# Nanobody mutants against a desulfoferrodoxin ferrous iron-binding domain-containing protein

The target was a desulfoferrodoxin ferrous iron-binding domain-containing protein from Candidatus Portnoybacteria.

Target sequence: MLISFPENPEKLTAFEKMHIPAVWLLGSQIKVTVGEKPHLMMPNHFIEWIELYDGEECLARVELRPQQKAEFIVDIGGRVGYFKARALCSQHGLWQSGWR

Starting nanobody (the binder), numbered sequentially: QVQLQESGGGLVQPGGSLRLSCAASGSTSGIIQMGWYRQAPGKQRELVAAINRSGSTLYADSVKGRFTISRDNAKNTVYLQMNSLKPEDTAVYYCTAVDGSYFKLYWGQGTQVTVSS

In silico complex, binder last:
């Protein structure tokens, strides 16, 4: 499955703002939102799951259903890592945060 | 190796406004997120607002519609416009920055905001 990345992480398009996960470091937690503008969560068009990675290691995954918010929070304690997130849209495929 | 300098705190009446500023210096090219936390006496430090490199924002529910975070792209400075202030907003406000290399979180020294008649 092809992974879509931002073309320019400093200037996301409107389509990218709805699909590229945003990774927020909030003290001992990471919050992931999909996207920087809320994605639709309808039965025929929604974010199916979100994963958080440290490098190539998957730290957490949430399975989502329509009508839920496309977000989750993971407590990472004092972990220092190279964090990125992936999200699957039912219609527009797999998207990943951060720089290529 | 990021230093953060807050300014703009003070005493204000309920319903009033303040604008906080935070300038980042040092190794700032890697900063991917800046924001504000606050800590009231006897409470845990809590997120107020954050802004990322693309300009998207995140707010605590308690401040939505009253506070606005913004960033000056040219100066590595983040602002917090605080309107309709309430006594519950009384706290030390801390500027934060996140370096994207290893998600290092940097903290300022804090600036006191007191909302009292």
């Amino acid at each position: 499955m092809l992974i879509s990345f931002p073309e320019n992480p400093e200037k996301l398009t409107a389509f990218e703002k709805m699909h590229i996960p945003a990774v927020w470091l909030l003290g001992s937690q990471i919050k992931v939102t999909v996207g920087e503008k809320p994605h639709l969560m309808m039965p025929n068009h929604f974010i199916e799951w979100i994963e958080l990675y440290d490098g190539e290691e998957c730290l957490a995954r949430v399975e989502l259903r329509p009508q839920q918010k496309a977000e989750f929070i993971v407590d990472i304690g004092g972990r220092v890592g190279y964090f990125k997130a992936r999200a699957l849209c039912s219609q527009h495929g797999l998207w990943q945060s951060g720089w290529r | 190796q990021v230093q953060l300098q807050e300014s703009g705190g003070g005493l204000v009446q309920p319903g009033g406004s303040l604008r906080l500023s935070c300038a980042a210096s040092g190794s700032t090219s890697g900063i991917i997120q800046m924001g504000w936390y606050r800590q009231a006496p006897g409470k845990q430090r809590e997120l107020v607002a954050a802004i990322n490199r693309s300009g998207s924002t995140l707010y605590a529910d308690s401040v939505k519609g009253r506070f606005t975070i913004s960033r000056d792209n040219a100066k590595n400075t983040v602002y917090l416009q605080m309107n309709s202030l309430k006594p519950e907003d009384t706290a030390v406000y801390y500027c934060t920055a996140v370096d994207g290399s290893y998600f290092k979180l940097y903290w300022g020294q804090g600036t006191q905001v007191t909302v009292s008649s």

All structures and binding outcomes described here were computed, and none was measured.

## Mutant 1: G55D+L105E

Binder G55 (CDR2) had no stable contact, and L105 (CDR3) grazed target L25 and G27. G55D+L105E made for a better predicted binder and became the parent sequence. Both new side chains made only marginal contact. Binder S54 gained a hydrogen bond to the target P9 backbone, while binder Y37 and S56 lost theirs to target G27 and E36. These shifts did not clearly explain the gain.

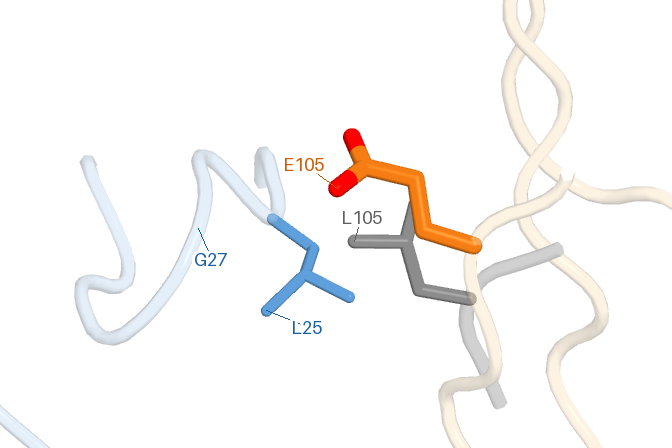
L105E near target L25 and G27, with the old side chain gray, the new one orange and target residues blue. Here and below, any dashes link polar atoms that lie close in one sampled model; a bond that most other predictions lack is treated as absent in the text.

## Mutant 2: A50R+G100I

Binder A50 (CDR2) rested against target W24, while G100 (CDR3) made no lasting contact. The predicted affinity fell far below that of the parent sequence, which was kept. No reliable binding pose emerged. A long, charged arginine may not fit where alanine met the tryptophan, although G100I could have contributed.

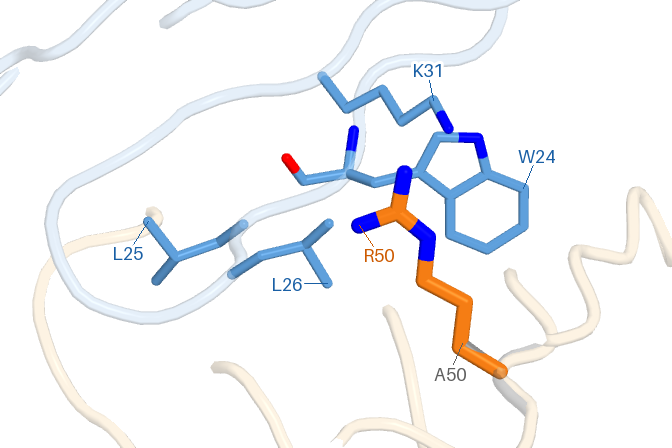
A50R, overlaid on the parent pose, with target W24, L25, L26 and K31.

## Mutant 3: I51S+L58R

In CDR2, binder I51 brushed target W24, and L58 lay against target W24 and K31. The computed effect on binding was strongly unfavorable, and the pair was discarded. The complex could not be modelled with confidence. Arginine may have brought positive charge too near target K31, or serine may have weakened the nanobody's own packing.

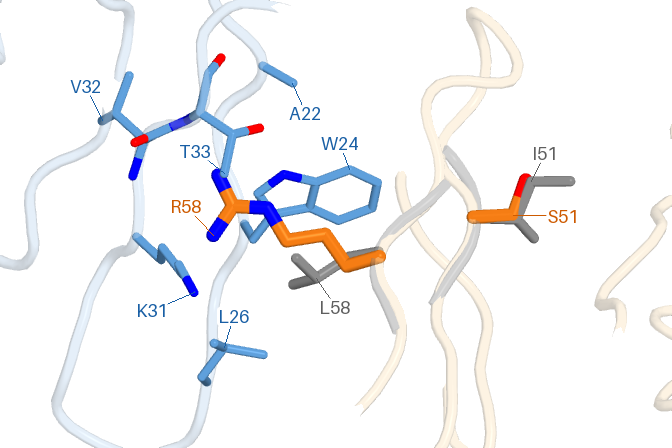
L58R and I51S, overlaid on the parent pose, with target residues including W24, L26 and K31.

## Mutant 4: D55T+G100S

Binder D55 only skirted target E36, and G100 had no regular partner. Predicted binding held about level, so the parent sequence stayed. T55 hydrogen-bonded to target K17, and S100 lightly touched target G81 and Y82. Both positions probably lay at the rim, where an added polar contact competes with water and yields little.

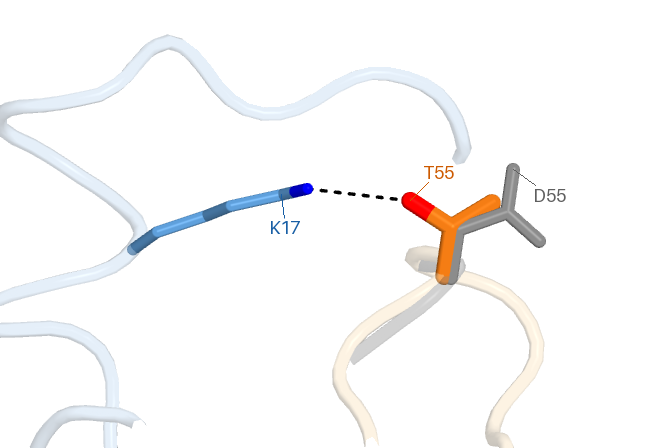
D55T with target K17.

## Mutant 5: D55Y+L58I

Binder D55 sat at the edge of target E36, while L58 contacted target W24 and K31. The mutant was classified as neutral in predicted affinity and was not adopted. Y55 scarcely reached target E10 and E36, I58 packed against target W24 and L26, and binder Y102 picked up target V80. Isoleucine, close to leucine in size and hydrophobicity, apparently served equally well.

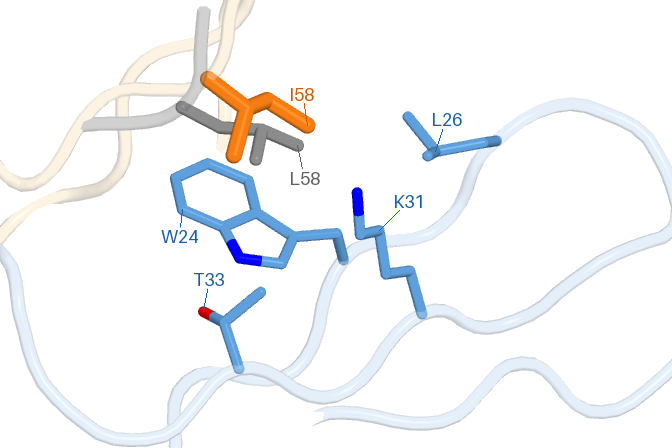
L58I with target W24, L26, K31 and T33.

## Mutant 6: S101Y+F103R

In CDR3, binder S101 lacked a stable contact, whereas F103 packed against target L25 and F83. Carrying S101Y+F103R, the binder was predicted to bind better, and it became the parent sequence. Y101 settled against target Y82. R103 contacted target I76 and hydrogen-bonded to the backbone of target G27, G77 and R79. Aromatic packing and arginine's affinity for backbone carbonyls could each have helped, but their effects were not separated.

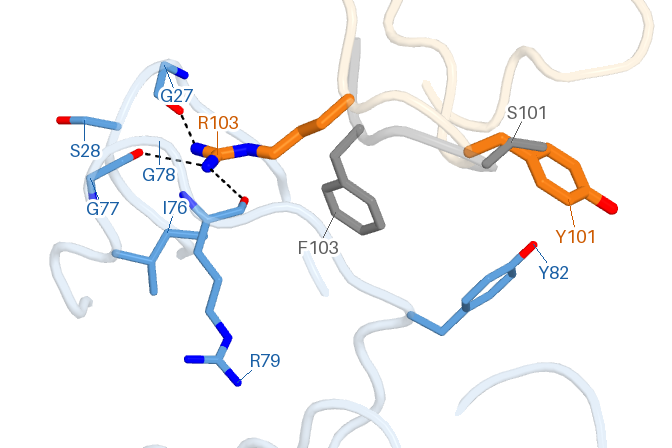
F103R and S101Y with target residues including G27, I76, G77, R79 and Y82.

## Mutant 7: S54T+D55N

Binder S54 hydrogen-bonded to the target P9 backbone and touched target L12, while D55 grazed target K17 and E36. S54T+D55N made for a worse predicted binder and was dropped. T54 packed against target P9 and L12 without the hydrogen bond, and N55 remained peripheral. Binder R53 lost its salt bridge to target E10, and binder L58 left target K31. The loop's polar contacts may depend on serine's exact fit.

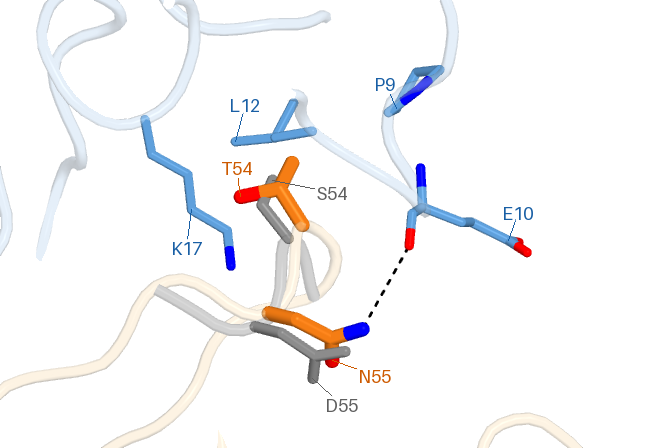
S54T and D55N with target P9, E10, L12 and K17.

## Mutant 8: N52I+S56I

Binder N52 and S56, both in CDR2, lay against target W24. The expected affinity trailed that of the parent sequence by a wide margin, and the mutant was set aside. It yielded no dependable pose. One possibility was that a branched side chain at binder position 52 crowded target W24 or distorted the loop, though this pair alone could not assign the cause.

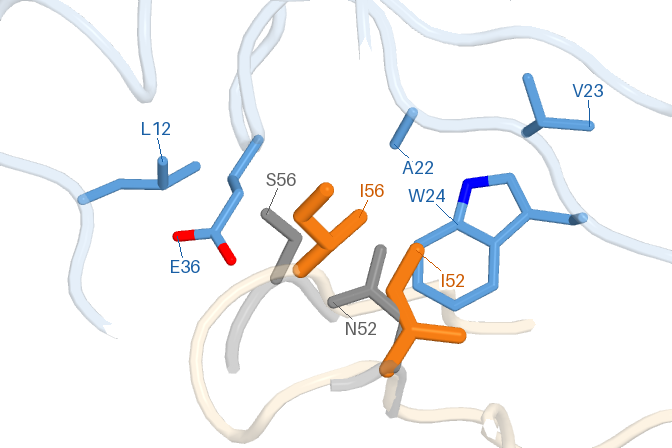
S56I and N52I, overlaid on the parent pose, with target L12, A22, V23, W24 and E36.

## Mutant 9: R53K+L58Y

Binder R53 formed a salt bridge with target E10, and L58 contacted target W24 and K31. The modelled effect on binding was strongly unfavorable, leaving the parent sequence in place. Yet K53 preserved the salt bridge, and Y58 packed against target W24, L26 and K31 and hydrogen-bonded to the last. The contacts did not explain the loss, although mutant 3 had also paired a larger residue at binder position 58 with a steep decline.

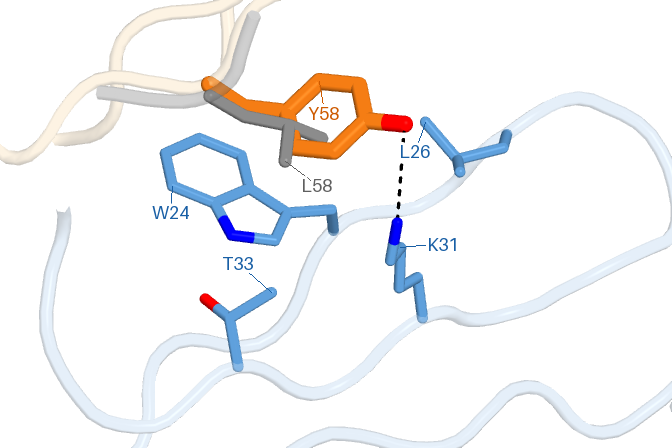
L58Y with target W24, L26, K31 and T33.

## Mutant 10: N52T+E105S

Binder N52 abutted target W24, and E105 by now hydrogen-bonded to the target G27 backbone. Predicted binding worsened sharply, and neither mutation was kept. No convincing pose was found. Threonine, like isoleucine in mutant 8, branches close to the backbone, suggesting that binder position 52 tolerates this shape poorly. Removing E105 may also have mattered.

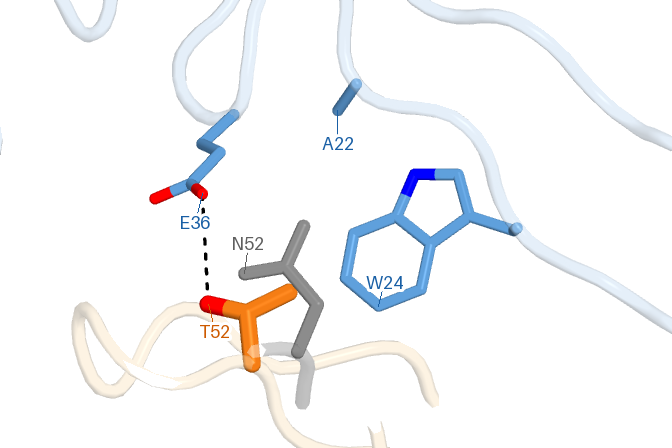
N52T with target A22, W24 and E36.

## Mutant 11: I32V+S56I

Binder I32 (CDR1) marginally contacted target L25, and S56 lay against target W24. The mutant was classified as affinity-enhancing in the prediction and became the parent sequence. V32 had no stable contact, whereas I56 packed against target L12, A22 and E36. The binder D55 backbone gained a hydrogen bond to target K17, binder Y101 gained one to target Y82, and binder Y102 reached target V23. Filling a largely nonpolar patch with isoleucine was the likelier source of the gain, though I32V was not tested alone. The result also pointed to N52I as the liability in mutant 8.

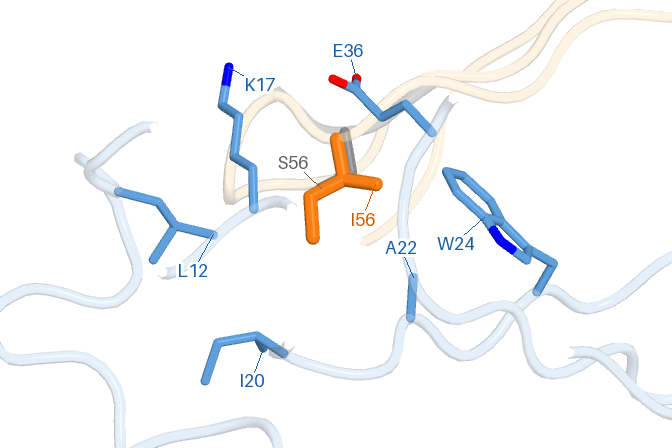
S56I with target residues including L12, A22, W24 and E36.

## Mutant 12: A50V+G100K

Binder A50 contacted target W24, and G100 now skimmed target G81 and Y82. Carrying A50V+G100K, the binder was predicted to bind like the parent sequence, which was retained. V50 stayed against target W24, and K100 lay along target Y82. Binder position 50 apparently had room for a modest aliphatic group, and the added lysine contact brought no evident benefit.

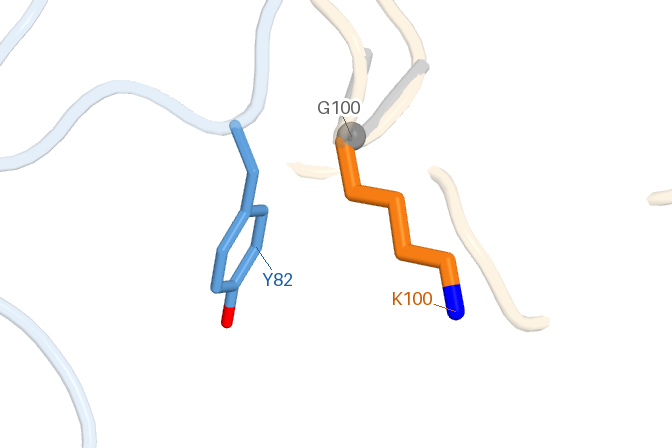
G100K with target Y82.

## Mutant 13: R53Y+S54G

Binder R53 paired with target E10, while S54 bonded to the target P9 backbone and touched target L12. R53Y+S54G made for a weaker predicted binder and was not carried forward. Y53 packed against target P9 and G98 and hydrogen-bonded to the latter's backbone, but G54 kept only faint contacts. Binder V32 reached target W99, while binder E105 lost target L25 and G27. The new contacts probably could not replace the salt bridge and the serine's hydrogen bond.

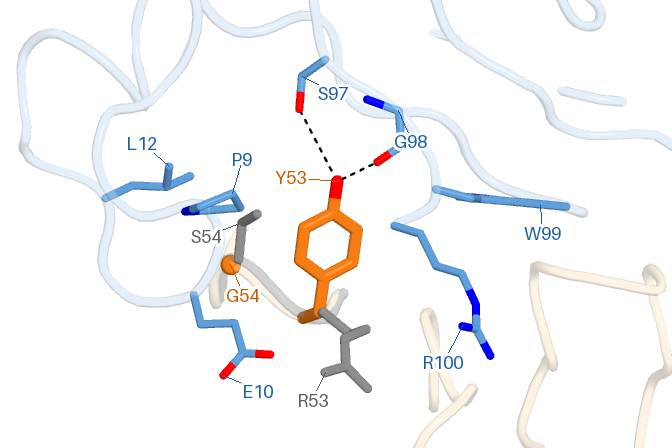
R53Y and S54G with target residues including P9, E10, L12, G98 and W99.

## Mutant 14: R53I+G100L

Binder R53 was ion-paired with target E10, and G100 lay just within reach of target G81 and Y82. The computed affinity trailed that of the parent sequence, which stood. I53 packed against target R100, and binder L100 against target Y82. The salt bridge disappeared, as did the hydrogen bonds from binder D55 to target K17 and from binder Y101 to target G81 and Y82. Nonpolar contact seemed a poor exchange for these interactions.

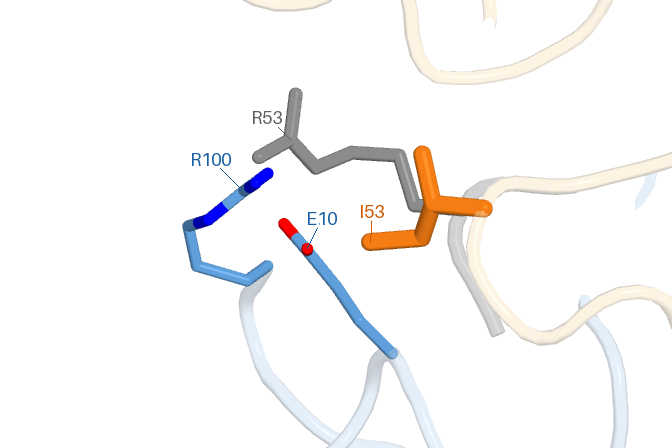
R53I with target E10 and R100.

## Mutant 15: Q33D+Y101V

Binder Q33 (CDR1) packed against target W24 and hydrogen-bonded to the target L25 backbone. Binder Y101 lay against target Y82 and hydrogen-bonded to it and, backbone to backbone, to target G81. The predicted effect on binding was unfavorable, and the pair was rejected. D33 kept the packing but lost the hydrogen bond, plausibly because aspartate is shorter and cannot donate one. V101 merely brushed target V80, and binder Y102 lost target V23 and F83. Either mutation could have been responsible.

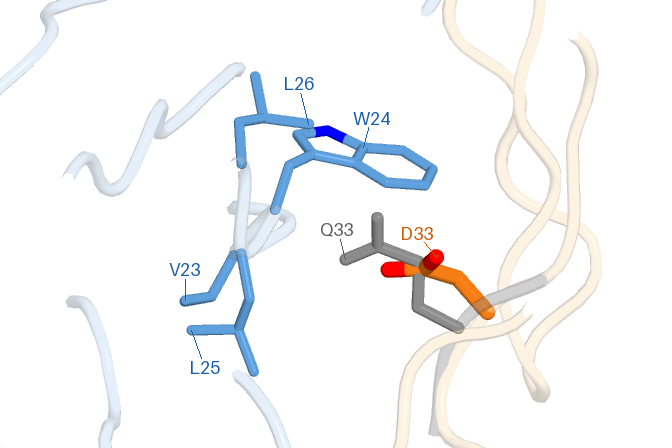
Q33D with target V23, W24, L25 and L26.

## Mutant 16: I51F+S54Y

Binder I51 grazed target W24, and S54 engaged target P9 and L12. Modelled binding worsened, so the parent sequence was unchanged. F51 remained marginal, while Y54 spread over target P6, P9, L12 and G98, hydrogen-bonding to the G98 backbone. Binder R53 lost its salt bridge, and binder Y101 its hydrogen bonds to target G81 and Y82. The bulkier residues may have shifted the binder away from those partners.

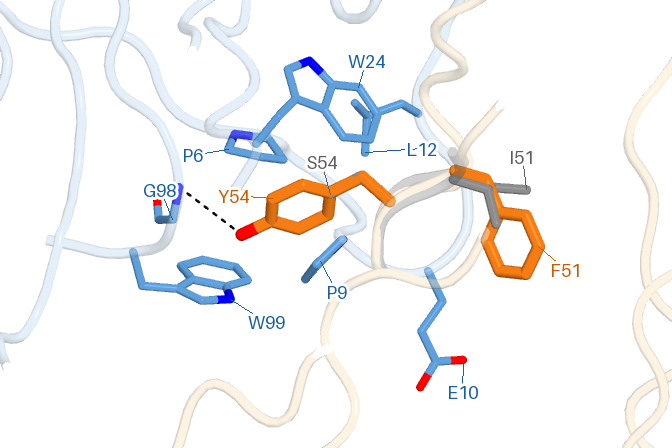
S54Y and I51F with target residues including P6, P9, L12, W24 and G98.

## Mutant 17: A50I+I56L

Binder A50 touched target W24, and I56 packed against target L12, A22 and E36. The mutant was classified as neutral in expected affinity and was not taken up. I50 kept its partner, and L56 additionally reached target K17 and W24. Binder Q33, Y101 and R103 gained packing, but binder L47 left target L26, and hydrogen bonds to target K17 and Y82 lapsed. Gains and losses apparently balanced, with both sites accepting another aliphatic residue.

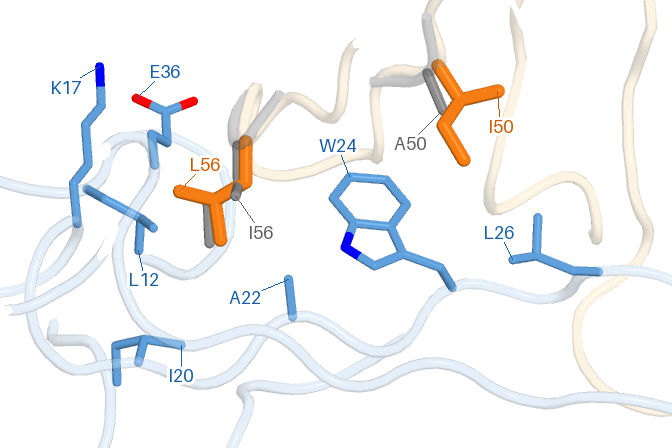
I56L and A50I with target residues including L12, K17, A22, W24 and E36.

## Mutant 18: D55H+I56E

The binder D55 backbone hydrogen-bonded to target K17, and I56 covered target L12, A22 and E36. Carrying D55H+I56E, the binder was predicted to bind worse than the parent sequence, which was kept. H55 lost the hydrogen bond, and E56 lay against target L12, W24 and E36. Binder Y101 also lost its hydrogen bonds to target G81 and Y82. A carboxylate was probably ill suited to a nonpolar patch bordered by another glutamate.

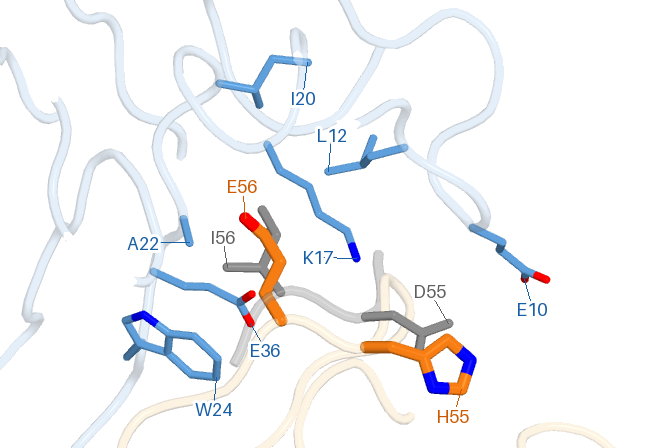
I56E and D55H with target residues including L12, K17, A22, W24 and E36.

## Final design and the target's preferences

The best design was mutant 11, carrying I32V+G55D+S56I+S101Y+F103R+L105E. It was predicted to bind far better than the starting nanobody, with a confidently modelled interface.

Final sequence: QVQLQESGGGLVQPGGSLRLSCAASGSTSGIVQMGWYRQAPGKQRELVAAINRSDITLYADSVKGRFTISRDNAKNTVYLQMNSLKPEDTAVYYCTAVDGYYRKEYWGQGTQVTVSS

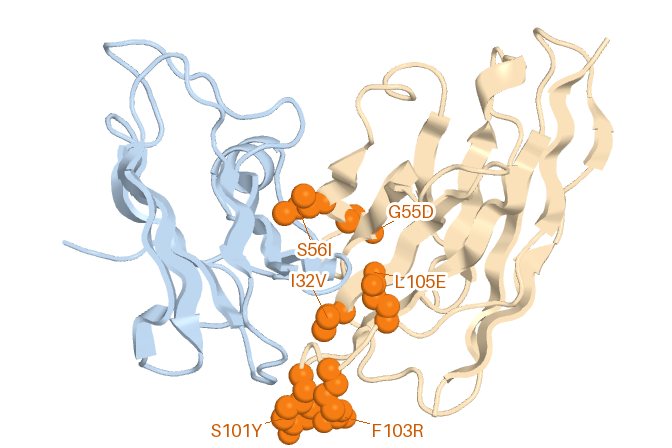
The final complex, with the target pale blue, the binder pale orange and side chains differing from the start as orange spheres.

The predictions favored close packing around target W24 by binder Q33, A50, N52 and L58, with Q33 also hydrogen-bonding to the target L25 backbone. They favored asparagine at binder position 52, alanine, valine or isoleucine at 50, and leucine or isoleucine at 58. Elsewhere in CDR2, they favored R53 opposite target E10, serine at 54 for the target P9 backbone, and isoleucine or leucine at 56 against target L12 and A22. Binder position 55 was more permissive.

In CDR3, the predictions favored an aromatic Y101 against target Y82, with Y102 covering target V23, L25 and F83, and E105 meeting target L25 and G27. Binder R103 was part of a favorable pair, but its partners varied, and it finally rested against target V80.

Because mutations came in pairs, the liabilities were inferred. The predictions argued against arginine at binder position 50, arginine or tyrosine at 58, isoleucine or threonine at 52, negative charge at 56, shortening Q33 or Y101, and replacing R53 or S54. Extra packing that came at the expense of existing polar contacts did not improve predicted binding.